User: What surface does this antibody Fv cover on its target, a DUF4219 domain-containing protein from Araneus ventricosus?

Target: MDKLEYQAIEKLDASNYNSWCDDVRVILLEKDCWDIVQGTETSPAEGATAKEVRDYRLRKSRAYSIIYLNTEKTHQPLISDTEDARQAWEKLEQHFRPESRA

Starting design: VH: QVQLQQSGSEMARPGASVKLPCKASGDDFEFFSYHWVKQRHGHGPEWIGNIFLLIDKINYAEKFKNKVTLTVDRSSRTVYMHLSRLTSEDSAVYYCTRYEFGFGMDYWGQGTSLTVSS VL: DILMTQTPLSLPVSLGDQASISCRSSQNLDEYNYKNYLEWYLQRPGQSPKLLIYKVSNRASGVPDRFSGSGSGTDFTLKISRVEAEDLGIYYCFQYLNSPGTFGGGTKLEIK

Expert: VH lies along the target helix from Arg54 to Leu69, VL meets the helix bearing Arg86 to Lys91, and both reach the loop from Ser80 to Asp84. All structures and binding changes here are computed, not measured in a lab. Binder residues are marked VH or VL and numbered sequentially along each chain; unmarked residues are the target's. The template is the best design so far.

User: Is a variant with VH Phe103 to Leu, VH Met105 to Leu and VL Ser99 to Thr a stronger or weaker binder?

Expert: Neither, it is predicted to be about on par. In CDR-H3, VH Leu103 gives up the ring's packing on Tyr56 and Lys60, and VH 105 stays off the target. VL Thr99 keeps serine's contacts with Asp81.

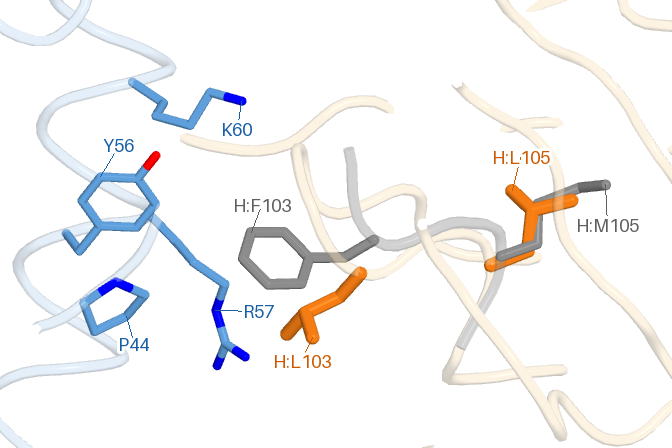
VH Phe103 to Leu and VH Met105 to Leu near Tyr56 and Lys60, with old side chains gray, new ones orange and target residues blue. Each close-up shows one of several predicted models, with close polar atoms joined by dashes; the text goes by what most predictions agree on, which may be fewer bonds.

User: Suppose VH Phe52 to Asn were present. Would binding suffer?

Expert: Yes, severely, by prediction. This CDR-H2 ring rests on Ser61 and Tyr64, and with asparagine no reliable binding arrangement emerges. A small polar amide probably cannot replace that broad nonpolar face.

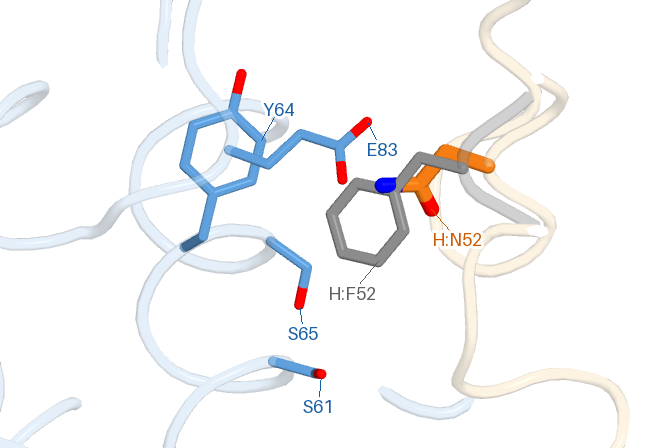
VH Phe52 to Asn beside Ser61, Tyr64, Ser65 and Glu83.

User: Would VH Arg98 to Tyr, VH Tyr99 to Thr and VH Asp106 to Glu bind better or worse?

Expert: Worse than the template, as modelled. Removing VH Arg98 takes a like charge away from Arg57, but VH Glu106 fails to keep aspartate's salt bridge to it, and VH Thr99 loses a faint touch on Glu83. The broken bridge is a plausible cause, though it is not isolated.

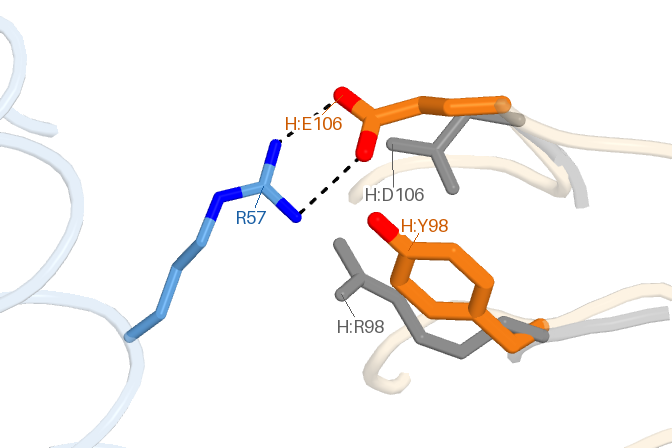
VH Asp106 to Glu and VH Arg98 to Tyr around Arg57.

User: Would VL Ser99 to Met make a stronger or weaker candidate?

Expert: Stronger, the prediction suggests, so it becomes the template. This CDR-L3 position loses its backbone hydrogen bond to Asp81 but still packs there. Elsewhere, VH Phe32 meets Arg57, VH Phe101 meets Thr82, and VH Lys57 pairs with Glu83. The longer side chain may help by reseating the interface.

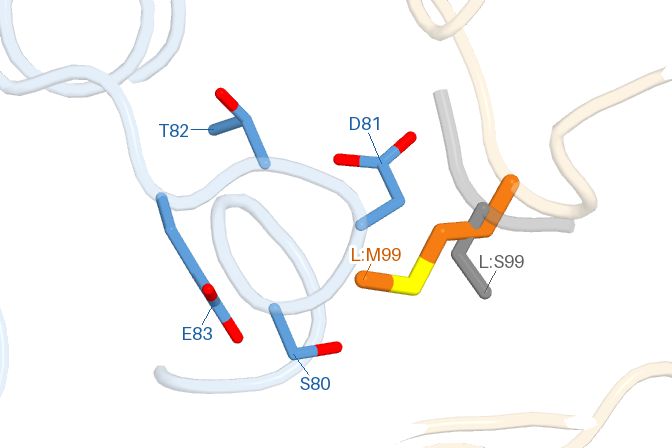
VL Ser99 to Met beside the loop from Ser80 to Glu83.

User: After VL Glu31 to Phe, does the binder attach better?

Expert: Yes, it is predicted to, and the mutation is kept. This CDR-L1 glutamate initially hydrogen-bonds to Gln87 but has no lasting contact in the current template. Phenylalanine lies against Gln87, Glu90 and Lys91, probably covering their nonpolar stems while removing a negative charge near Glu90.

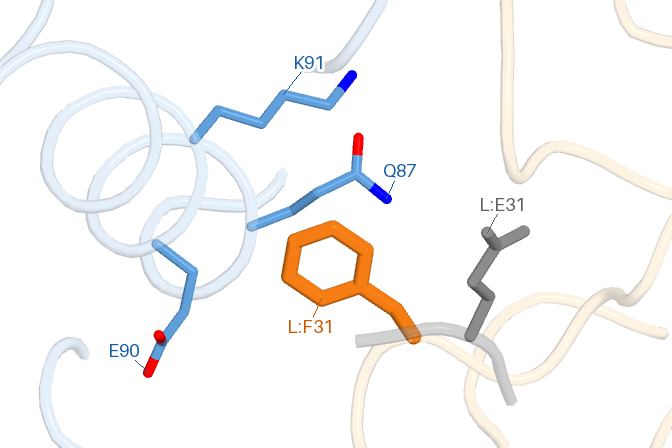
VL Glu31 to Phe facing Gln87, Glu90 and Lys91.

User: Is the variant with VH Ile55 to Val, VH Lys57 to Met and VH Glu100 to Asp stronger or weaker?

Expert: Stronger in the prediction, and all three carry forward. VH Val55 still covers Tyr64, Ser65, Tyr68 and Leu69. VH Met57 gives up lysine's bonds to the Ser80 backbone and Glu83 but stays against Tyr64, Tyr68 and Ser80, a patch that plausibly suits an uncharged chain. VH Asp100 keeps the salt bridge to Arg57 and adds one to Lys60. No single mutation can be credited.

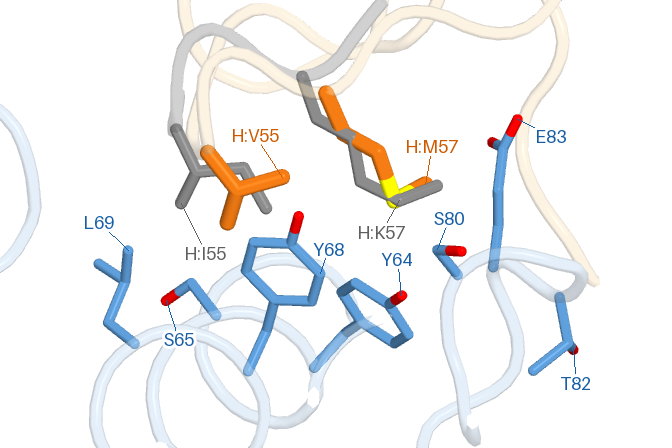
VH Lys57 to Met and VH Ile55 to Val near Tyr64, Tyr68, Leu69 and Ser80.

User: With VH Leu54 to His, would it become a poorer binder?

Expert: Yes, a much poorer one is predicted. Leucine sits on Ser61 and Ser65. Histidine hydrogen-bonds to Ser65 but trades Ser61 for Arg62, while VH Val55 leaves Tyr64 and VH Phe32 leaves Leu58. The polar ring may fit badly enough to disturb packing along the helix.

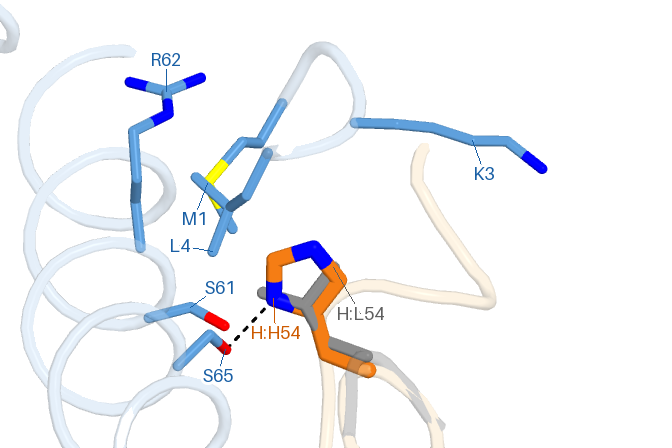
VH Leu54 to His near Ser61, Arg62 and Ser65.

User: Would VH Asn50 to His bind better or worse?

Expert: Neither; predicted binding is about the same. Histidine preserves this CDR-H2 hydrogen bond to Glu83 and adds some packing there, so either donor seems to serve.

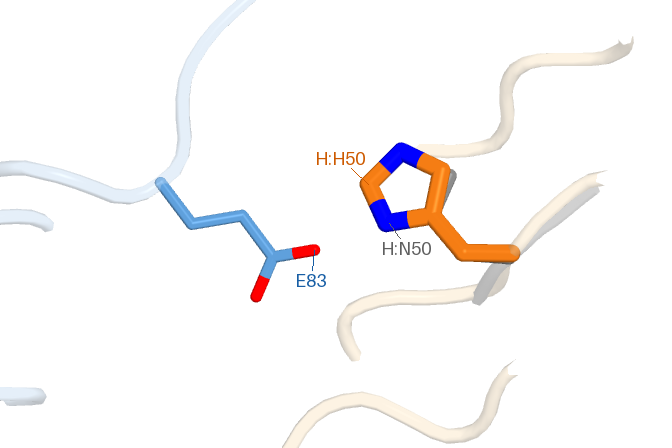
VH Asn50 to His beside Glu83.

User: Would VH Phe101 to Asn be a stronger or weaker candidate?

Expert: It seems equivalent in the prediction. Asparagine still lies against Asp84 and now hydrogen-bonds to it. That may offset losses at Lys60: this position's backbone hydrogen bond, the VH Asp100 salt bridge and the VH Phe103 packing.

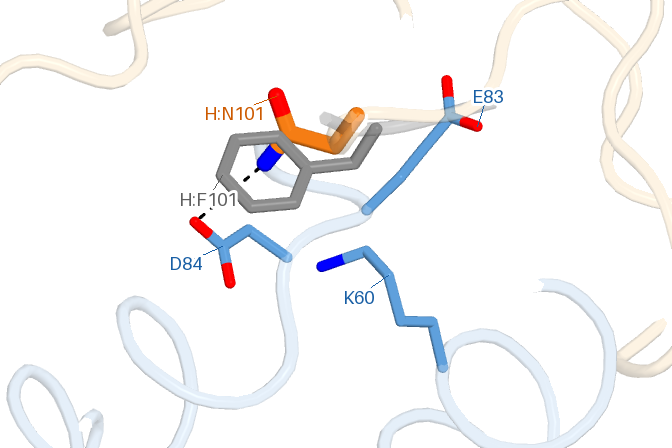
VH Phe101 to Asn among Lys60, Glu83 and Asp84.

User: Does it attach better after VL Phe31 to Asn, VL Lys55 to His and VL Met99 to Arg?

Expert: No, it is predicted to attach less well. VL Asn31 only grazes Gln87 and Glu90, and VL His55, in CDR-L2, loses the hydrogen bond to the Thr42 backbone. VL Arg99 stays on Asp81 and bonds to the Ser80 backbone, but VL Tyr96 stops packing on Glu83. Lost packing may outweigh the new bond, though the mutations' shares are unknown.

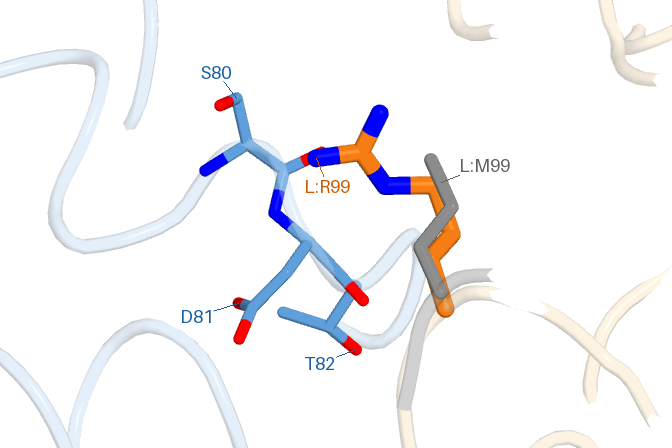
VL Met99 to Arg beside Ser80, Asp81 and Thr82.

User: Is VH Phe103 to Leu, on its own, stronger or weaker?

Expert: Neither, it is computed to match the template. Leucine retains Tyr56, Arg57 and Lys60 while letting go of Pro44 and Val53, so the ring's extra reach appears dispensable.

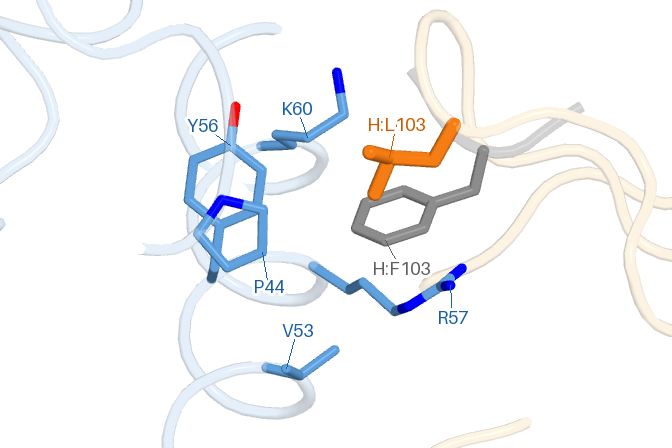
VH Phe103 to Leu among Pro44, Val53, Tyr56, Arg57 and Lys60.

User: Suppose VL Tyr32 to Gly were present. Would it bind more poorly?

Expert: No, it is expected to be about as good. Glycine forfeits the hydrogen bond to Gln94 and most of the contact with Glu90. VL Tyr96 also loses its bond to Glu83, while VL Tyr34 gains one to Asp84. Either that compensates or this CDR-L1 ring contributes little.

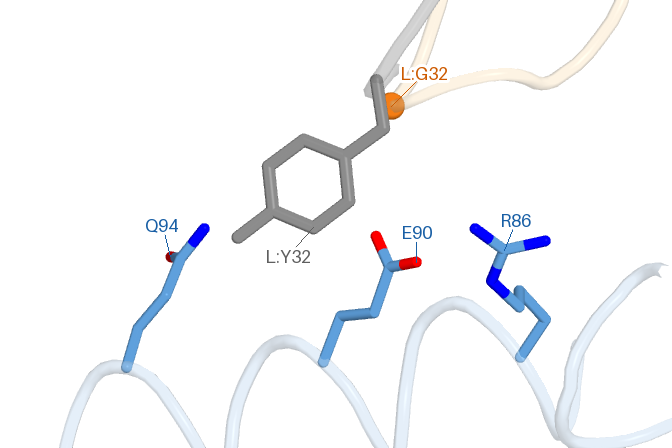
VL Tyr32 to Gly near Arg86, Glu90 and Gln94.

User: Would VH Glu30 to Gln, VH Phe31 to Tyr and VH His35 to Met bind better or worse?

Expert: About the same, as modelled. In CDR-H1, VH 30 stays clear of the target, and VH Tyr31 keeps Leu58 and the backbone bond to Ser61 but leaves Arg62. VH Met35 drops the hydrogen bond to Glu83, perhaps tolerable because other donors remain. VH Phe32 and VH Val55 lose packing as VH Phe101 and VL Tyr34 gain some.

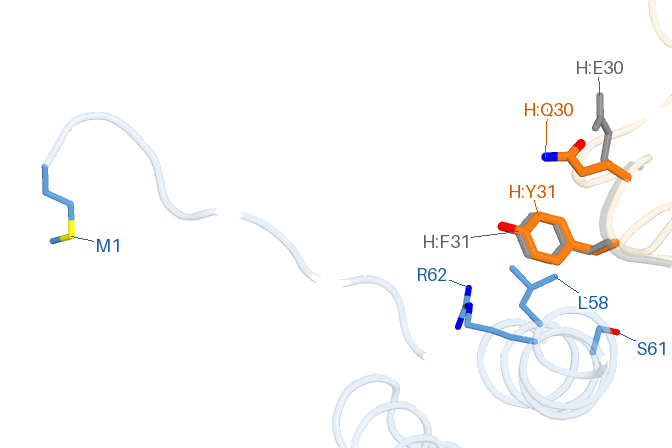
VH Phe31 to Tyr and VH Glu30 to Gln near Leu58, Ser61 and Arg62.

User: Would VH Phe101 to His be a stronger or weaker candidate?

Expert: Neither; it is predicted to be equivalent. Like asparagine, histidine packs against Asp84 and hydrogen-bonds to it while the same Lys60 contacts disappear, apparently another even trade.

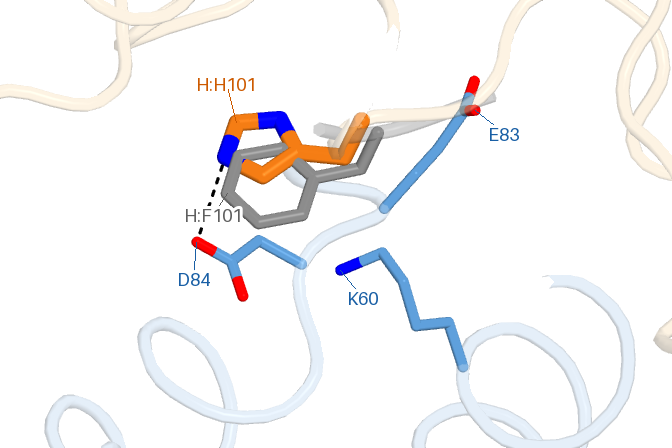
VH Phe101 to His among Lys60, Glu83 and Asp84.

User: After VH Arg98 to Tyr, VL Tyr34 to Val and VL Tyr96 to His, does it attach better?

Expert: No, about as before in the prediction. VL Val34 loses the hydrogen bond and most packing with Arg86, VL His96 lets go of Glu83, and VH Phe103 leaves Lys60. VH Tyr98 removes the like charge beside Arg57, this time with VH Asp106 intact. That relief could balance the losses, but the contacts do not settle it.

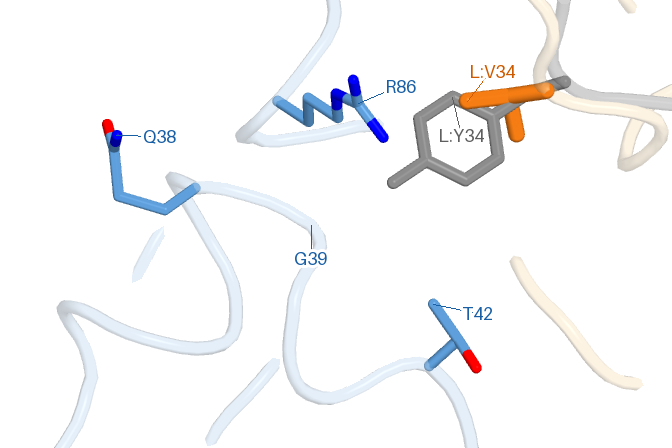
VL Tyr34 to Val near Gly39, Thr42 and Arg86.

User: Is the variant with VH Leu54 to Val, VH Phe101 to Ile and VL Leu97 to Phe stronger or weaker?

Expert: It is predicted to be about level. VH Val54 keeps only Ser65, yet in this combination a small aliphatic residue is tolerated where histidine is not. VH Ile101 preserves the backbone bond to Lys60 and packs on Lys60, Glu83 and Asp84. VL Phe97 still binds Gln87 through its backbone, which probably makes the side chain secondary.

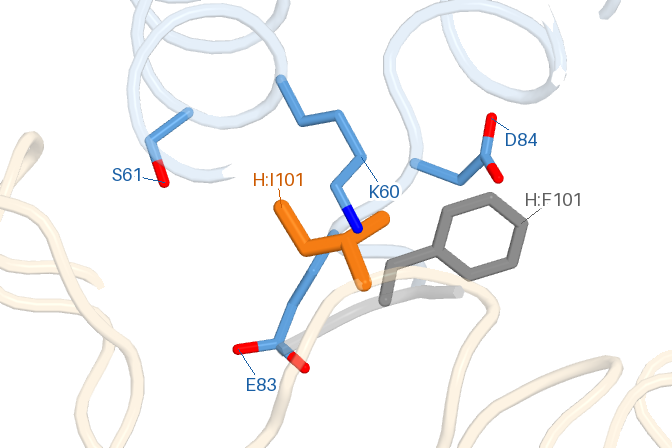
VH Phe101 to Ile among Lys60, Ser61, Glu83 and Asp84.

User: With VH Phe52 to Leu, VH Tyr99 to Phe and VH Asp100 to Tyr, would it become a poorer binder?

Expert: Yes, far poorer by prediction, with no dependable placement on the target. The variant removes the ring lying on Ser61, Tyr64 and Glu83, and the charge pairing with Arg57 and Lys60. Either could be responsible, while VH Tyr99 has only a glancing contact with Glu83 to lose.

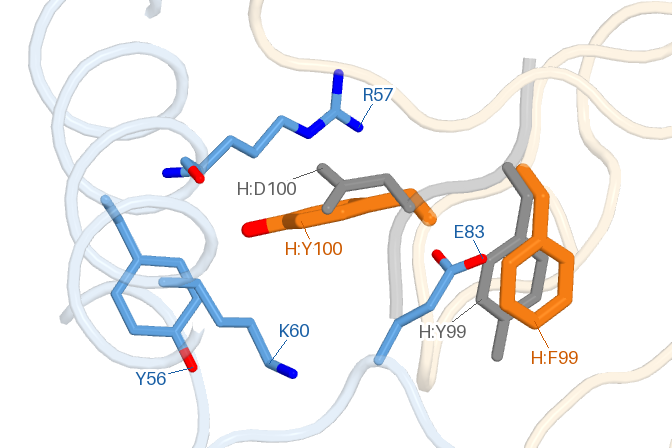
VH Asp100 to Tyr and VH Tyr99 to Phe near Arg57, Lys60 and Glu83.

User: Which design is best overall?

Expert: The one carrying VL Met99, VL Phe31, VH Val55, VH Met57 and VH Asp100. It is predicted to bind far better than the start, with a confidently modelled interface.

Final design: VH: QVQLQQSGSEMARPGASVKLPCKASGDDFEFFSYHWVKQRHGHGPEWIGNIFLLVDMINYAEKFKNKVTLTVDRSSRTVYMHLSRLTSEDSAVYYCTRYDFGFGMDYWGQGTSLTVSS VL: DILMTQTPLSLPVSLGDQASISCRSSQNLDFYNYKNYLEWYLQRPGQSPKLLIYKVSNRASGVPDRFSGSGSGTDFTLKISRVEAEDLGIYYCFQYLNMPGTFGGGTKLEIK

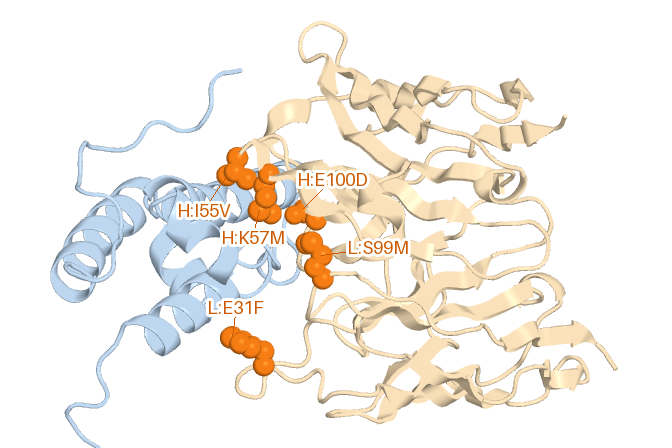
The final complex, with the target pale blue, the binder pale orange and side chains that differ from the start as orange spheres.

User: What does this target want from a binder?

Expert: The predictions favor nonpolar cover along the helix from Ser61 to Leu69: phenylalanine at VH 52, an aliphatic residue at VH 54, and valine and methionine at VH 55 and 57. They favor aspartates at VH 100 and 106 facing the basic patch of Arg57 and Lys60, though that evidence comes from combined mutations. Hydrogen-bond donors such as VH Ser33 and VH Asn50 surround Glu83. On VL, phenylalanine at 31 against Gln87 and Glu90, and methionine at 99 against Asp81, each improve predicted binding.

VH 101 accepts polar or nonpolar side chains, VH 103 accepts leucine, and VL 32 can shed its ring. The predictions argue most clearly against asparagine at VH 52 and histidine at VH 54, and more tentatively against disturbing the salt bridges to Arg57 or exchanging the VL packing residues for polar ones.